Editing a minibinder against a DUF4348 domain-containing protein

The target was a DUF4348 domain-containing protein from Cytophagales.

Target sequence: MKNLYQWSILCLIAALLAGCAKNITTSRTSEVFEEFYDRFHADERFQLDRVKFPLSGEYEGPEGSQPWVKSAWEPHKQKVTEISDPQYITDIVKTEGEVIEKVQEDGGGFYSERRFQLIDGKWYLVFYDTVNL

Starting binder sequence: MSEVILRYEGRRVTFLIPIKNFKVVEIIQDGNKFILIDEDGKEILVIVLGDIISPRYVRVEYKINGEWKEVIAKLEDE

Here is the predicted structure of the unmutated complex.
Amino acid sequence: MKNLYQWSILCLIAALLAGCAKNITTSRTSEVFEEFYDRFHADERFQLDRVKFPLSGEYEGPEGSQPWVKSAWEPHKQKVTEISDPQYITDIVKTEGEVIEKVQEDGGGFYSERRFQLIDGKWYLVFYDTVNL
Amino acid sequence: MSEVILRYEGRRVTFLIPIKNFKVVEIIQDGNKFILIDEDGKEILVIVLGDIISPRYVRVEYKINGEWKEVIAKLEDE
Repeated sequence: MKNLYQWSILCLIAALLAGCAKNITTSRTSEVFEEFYDRFHADERFQLDRVKFPLSGEYEGPEGSQPWVKSAWEPHKQKVTEISDPQYITDIVKTEGEVIEKVQEDGGGFYSERRFQLIDGKWYLVFYDTVNL
Repeated sequence: MSEVILRYEGRRVTFLIPIKNFKVVEIIQDGNKFILIDEDGKEILVIVLGDIISPRYVRVEYKINGEWKEVIAKLEDE
């Protein structure tokens, strides 16, 4: 049945609920990791908002180690799940509230590790080691 | 793939290899060299620990199926 045009009644109900709505707590539904992960690699501004600075871990290169600096952040665009080059071995371990990704190169020139954690219903990159020799 | 874990001089060395479902029943160690023996008595893996890259990483060479490979392995204090 169509609702009759009784907008005055609906407005009164809405006004009462609006007063109560001012105290509605925010949703605590946790993000789905796979949806976060897709957006993380597709949206550089979103990515930067989801890297927890100061970021644990280091860049290790031929001249030594360097910390990660927000102002010099290089966007991550490659999903570890999509690496198909047989020169790389990948490992992804998912636990409750944490995802650990490892990338190991045959030939000993590269290793990387990313750790993601669920914090207050949102996923963040919280650890990043890269060894690039 | 499988994760290899070795203990050497109070530290743990960890790296990945491209095979699954093997079982090590014996390890023969000579200094920085490890020979891993499976349940059939076959030598499945030879590992040589190399230079320390940093407090958290070490070079590792390993031989599997007659072929030598080189990787960067994790190094952790125990």

All structures here were predicted, and every binding outcome was computed from them rather than measured.

Round 1 changed the binder's L to M at position 16 and V to A at position 71. L16, in strand 2, had rested on target I89 and D91 and made a backbone hydrogen bond to Q104, which binder V71 touched from strand 7. Predicted affinity increased, and this design became the current lead. M16 kept the bond and lay against target I89, K102 and Q104, while A71 still reached Q104. Flexible methionine may have fitted better, though this round did not separate the edits.

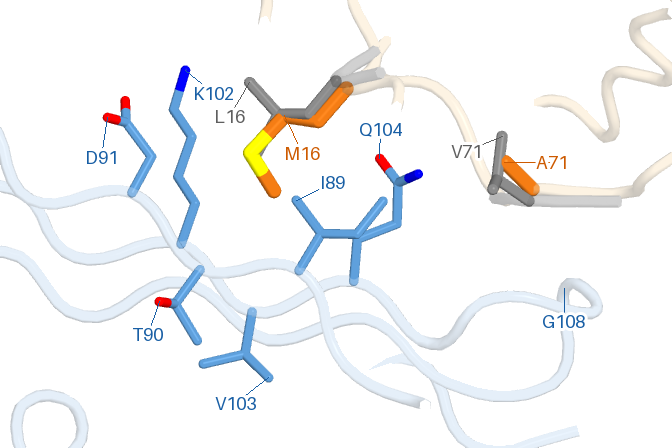
L to M at 16 and V to A at 71 near target I89, K102 and Q104, with old side chains gray, new ones orange and target residues blue. The close-ups each come from a single predicted structure, whose polar contacts are dashed; some don't hold up in repeat predictions, and the text doesn't count them.

Round 2 changed M to K at position 16 and R to K at position 56. M16 had touched target I89, K102 and Q104, and loop residue R56 had formed a salt bridge with target D129. Predicted affinity decreased sharply, and both edits were dropped. K16 paired with target D91, and K56 with target E58 and D129, but binder E3 lost its bridge to target K102. The new charge pairs apparently could not offset this and the reduced packing nearby.

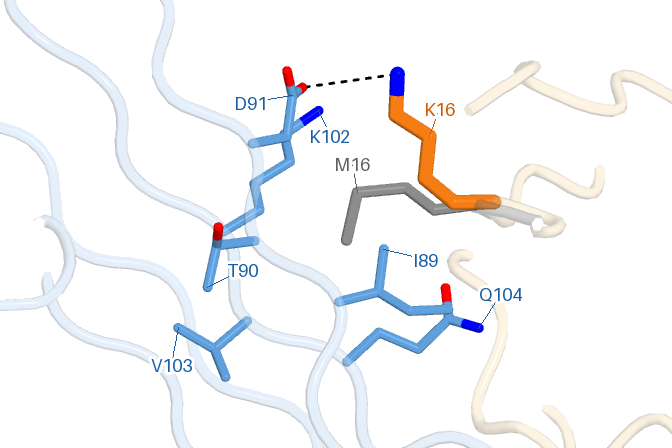
M to K at 16, beside target I89, D91 and K102.

Round 3 tried S to R at position 54 and E to S at position 70. Loop residue S54 had touched target E60, while E70 in strand 7 had hydrogen-bonded to target G107 and G108, backbone to backbone. The pair was predicted to be harmless but offered no gain and was not kept. R54 added a salt bridge to target E60. S70 preserved both bonds, probably because they needed only its main chain.

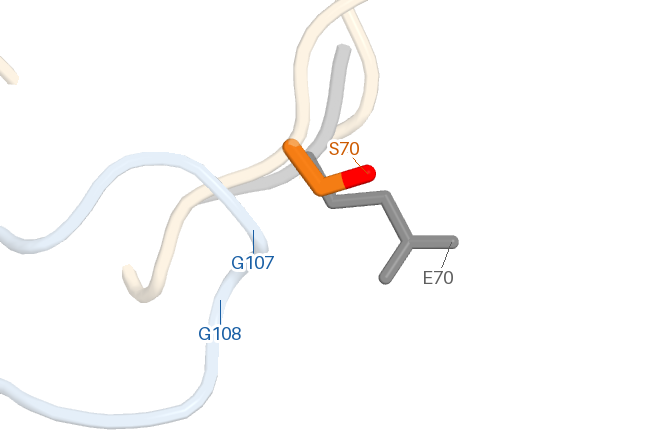
E to S at 70, beside target G107 and G108.

Round 4 combined M to Q at position 16 with R to L at position 59. M16 had spanned target I89, K102 and Q104, whereas R59 in strand 6 had only grazed target G108 and L133. The edits were predicted to be very harmful and were discarded. L59 stayed marginal, and Q16 retained only target K102. Losing the I89 contact and this residue's bond to Q104 was a plausible cause.

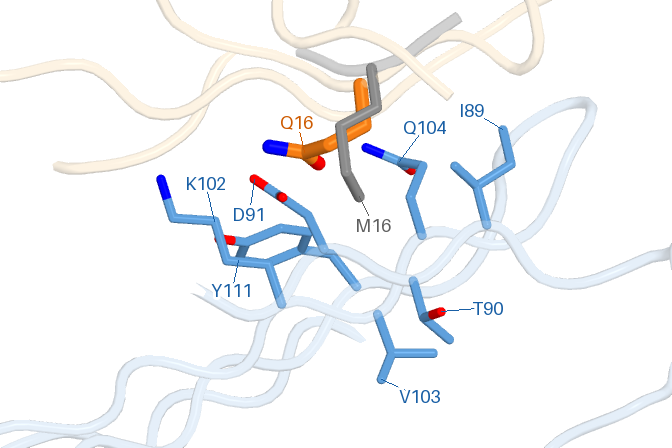
M to Q at 16, near target I89, K102 and Q104.

Round 5 changed E to L at position 70 and I to F at position 72. E70 had bonded to the target's glycine loop, and I72 had nestled among target G108 through Y111, V131 and L133. Predicted affinity decreased greatly, so the current lead stood. L70 kept the backbone bonds, but F72 lost target G108, and binder K74 came off target Y111. The ring may have been too bulky, although neither edit was tested alone.

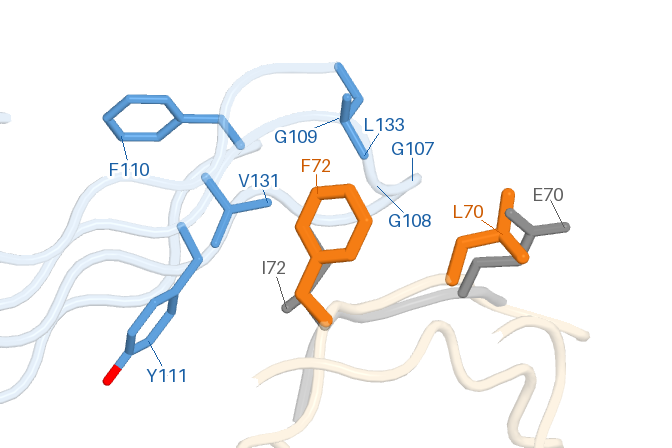
I to F at 72 and E to L at 70, with target G107 through Y111, V131 and L133.

Round 6 made one edit, R to W at position 59, where arginine had scarcely reached target G108 and L133. It was predicted to be helpful and joined the current lead. W59 lay against target G108, G109 and L133, while binder I72 gave up target G108 and F110. Glycines leave the backbone exposed, which probably suited a broad, flat ring.

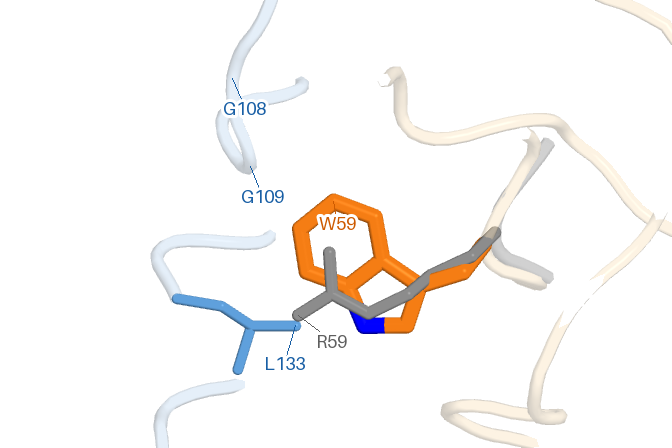
R to W at 59, beside target G108, G109 and L133.

Round 7 changed M to P at position 16. In the current lead, M16 touched target I89 and Q104 and bonded to the latter. A large decrease in predicted affinity ruled the edit out. P16 contacted target Q104 and Y111 but lost I89 and the backbone bond. Proline lacks an amide hydrogen and fits strands poorly, which likely explained this.

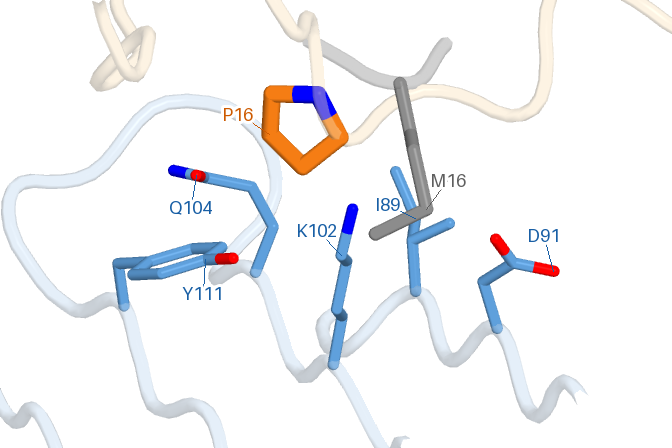
M to P at 16, near target I89, Q104 and Y111.

Round 8 paired F to L at position 15 with M to V at position 16. F15 had only brushed target Q104, while M16 had covered I89 and Q104. The pair was predicted to be strongly harmful and was set aside. L15 remained peripheral. V16 kept the backbone bond but packed only against target K102, perhaps being too short to cover the same surface.

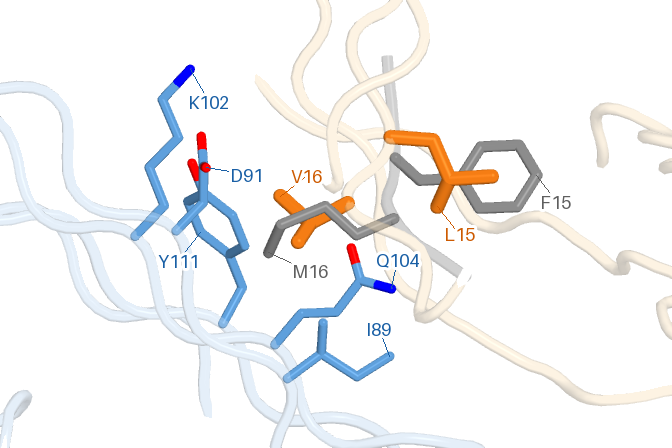
M to V at 16 and F to L at 15, near target I89, K102 and Q104.

Round 9 changed P to V at position 18 and K to Y at position 74. Loop residue P18 had touched target I89 and D106. K74, in strand 7, had lain on target Y111 and paired with E113, despite the nearby positive K102 and R115. Predicted affinity decreased steeply, and neither edit was kept. V18 held only target I89, and Y74 merely skimmed R115. The lost salt bridge probably contributed.

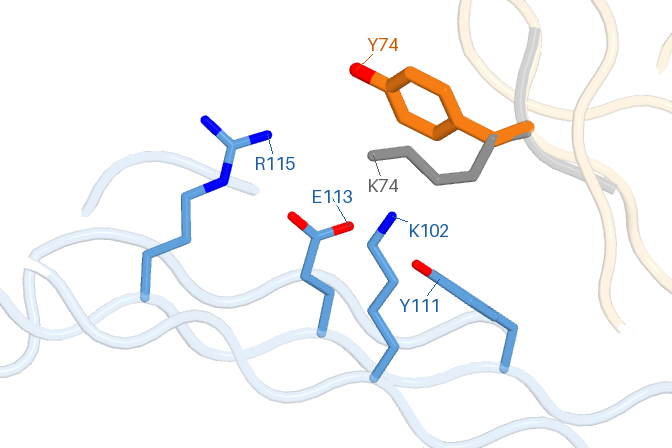
K to Y at 74, with target K102, Y111, E113 and R115.

Round 10 tried M to Q at position 16 with E to F at position 70. M16 had contacted target I89 and Q104, and E70 had bonded to G107 and G108. The combination was predicted to be very harmful and was dropped. Q16 kept its backbone bond without any packing, and F70 lost the bond to target G108. Either loss could have mattered.

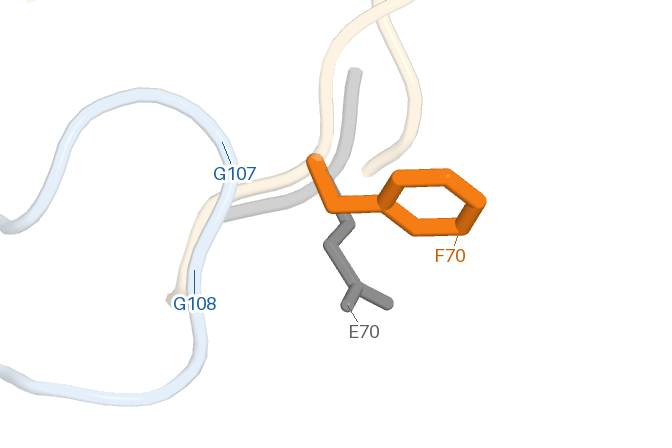
E to F at 70, beside target G107 and G108.

Round 11 changed I to A at position 53, a loop site that had leaned on target L133. Predicted affinity decreased markedly, so isoleucine stayed. A53 hardly reached L133, suggesting that this hydrophobic contact needed more than a methyl group.

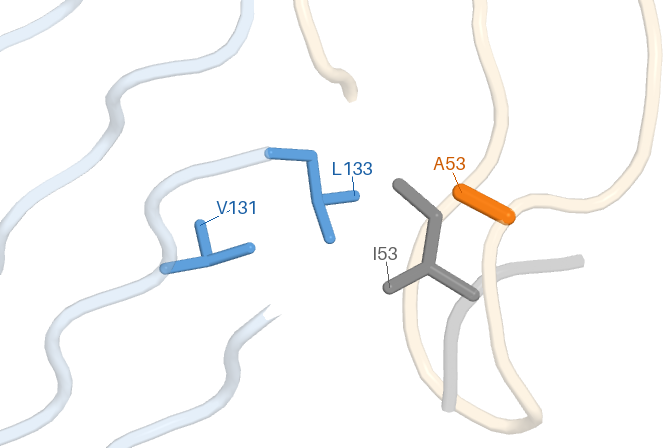
I to A at 53, near target V131 and L133.

Round 12 reverted M to L at position 16, where methionine had touched target I89 and Q104. The edit was predicted to be harmful and was not adopted. L16 kept those contacts and the backbone bond and added target D91, while binder P18 lost target D106. The contacts gave no clear explanation, but the result supported a role for methionine in the first round's gain.

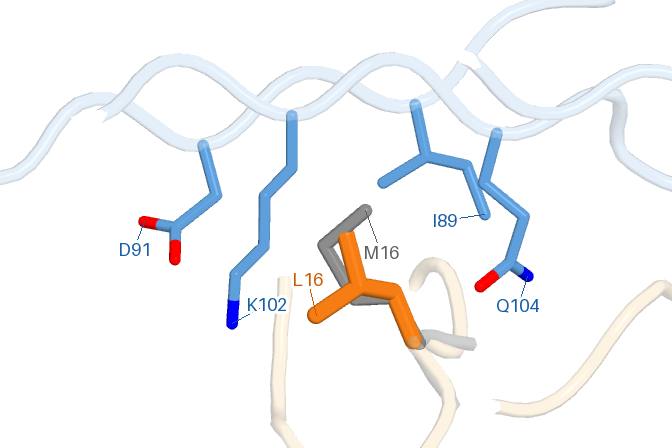
M to L at 16, near target I89, D91 and Q104.

Round 13 repeated M to L at position 16 and added W to K at position 59. M16 had sat on target I89 and Q104, and W59 on G108, G109 and L133. Predicted affinity decreased sharply, leaving the current lead in place. L16 made the same contacts as in round 12, while K59 retained only target L133. The larger drop suggested that the ring's cover of the glycines mattered.

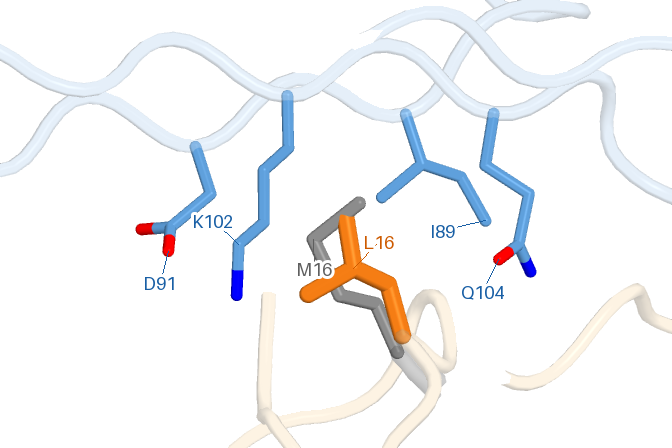
M to L at 16 near target I89, D91 and Q104, with the old binder laid onto the new pose.

Round 14 changed P to A at position 18 and K to Y at position 74. P18 had met target I89 and D106, and K74 had engaged Y111 and E113. The edits were predicted to be highly harmful and were discarded. A18 made only glancing contacts, and Y74 had no stable partner. Lysine again looked important, though it was never replaced without also replacing the proline.

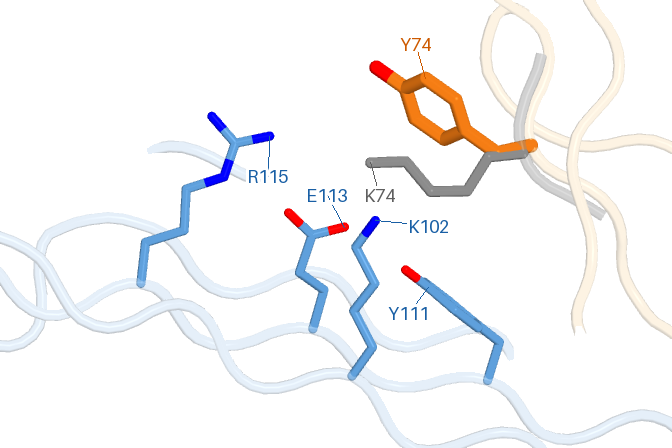
K to Y at 74, near target Y111 and E113.

Round 15 changed Y to H at position 62, in strand 6, where tyrosine had hydrogen-bonded to target D106. Predicted affinity was about unchanged, and the current lead was retained. The shorter H62 only just reached D106, so that bond probably contributed little.

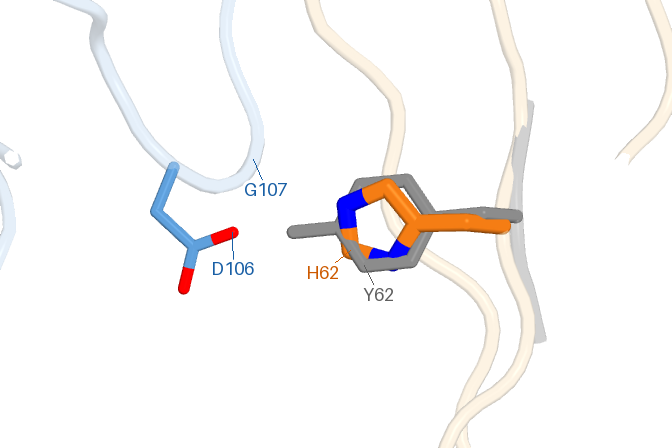
Y to H at 62, beside target D106 and G107.

Round 16 changed Y to L at position 57, also in strand 6. Y57 had pressed against target Y111, D129 and V131 and hydrogen-bonded to D129. The edit was predicted to be very harmful and was rejected. The model gave no reliable placement from which to read new contacts. Leucine lacks both the ring and the hydroxyl, so an anchor may have been lost.

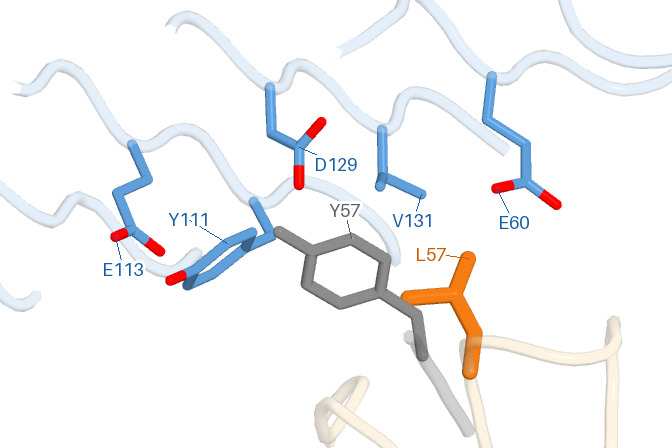
Y to L at 57, with target Y111, D129 and V131.

The best design overall came from round 6. It carried L to M at position 16, R to W at position 59 and V to A at position 71, and had a confidently modelled interface and higher predicted affinity than the start.

Final binder sequence: MSEVILRYEGRRVTFMIPIKNFKVVEIIQDGNKFILIDEDGKEILVIVLGDIISPRYVWVEYKINGEWKEAIAKLEDE

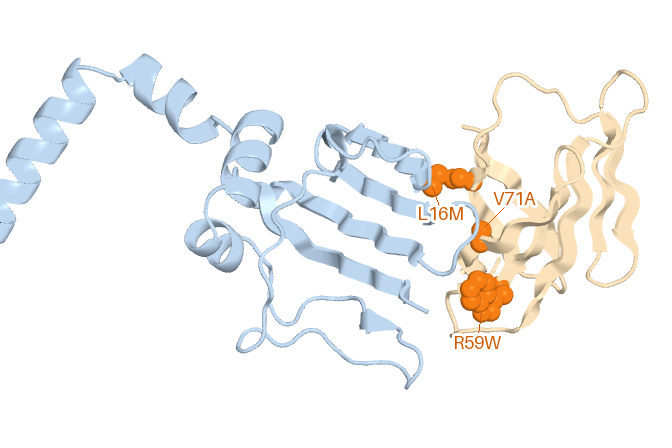
The final complex, with the target pale blue, the binder pale orange and side chains differing from the start as orange spheres.

For this target, the predictions favored a binder with flexible, nonpolar methionine at 16, lying on target I89 and bonding through the backbone to Q104. They also favored a broad aromatic at 59 over target G108 and G109, a sizeable aliphatic at 53 against L133, and tyrosine at 57 on Y111, D129 and V131. Less directly, paired edits supported binder I72, P18, the K74 salt bridge to target E113, and backbone bonds from position 70 to the target's glycine loop. Histidine at 62 was tolerated, as was arginine at 54 together with serine at 70.

The predictions argued against proline or leucine at 16 and against smaller side chains at 53 or 57. With less certainty, they disfavored polar or short residues at 16, lysine at 59, and bulky hydrophobic replacements at 70, 72 or 74. Designs with extra salt bridges showed no predicted gain, so the modelled preference was for close nonpolar packing with the backbone bonds intact.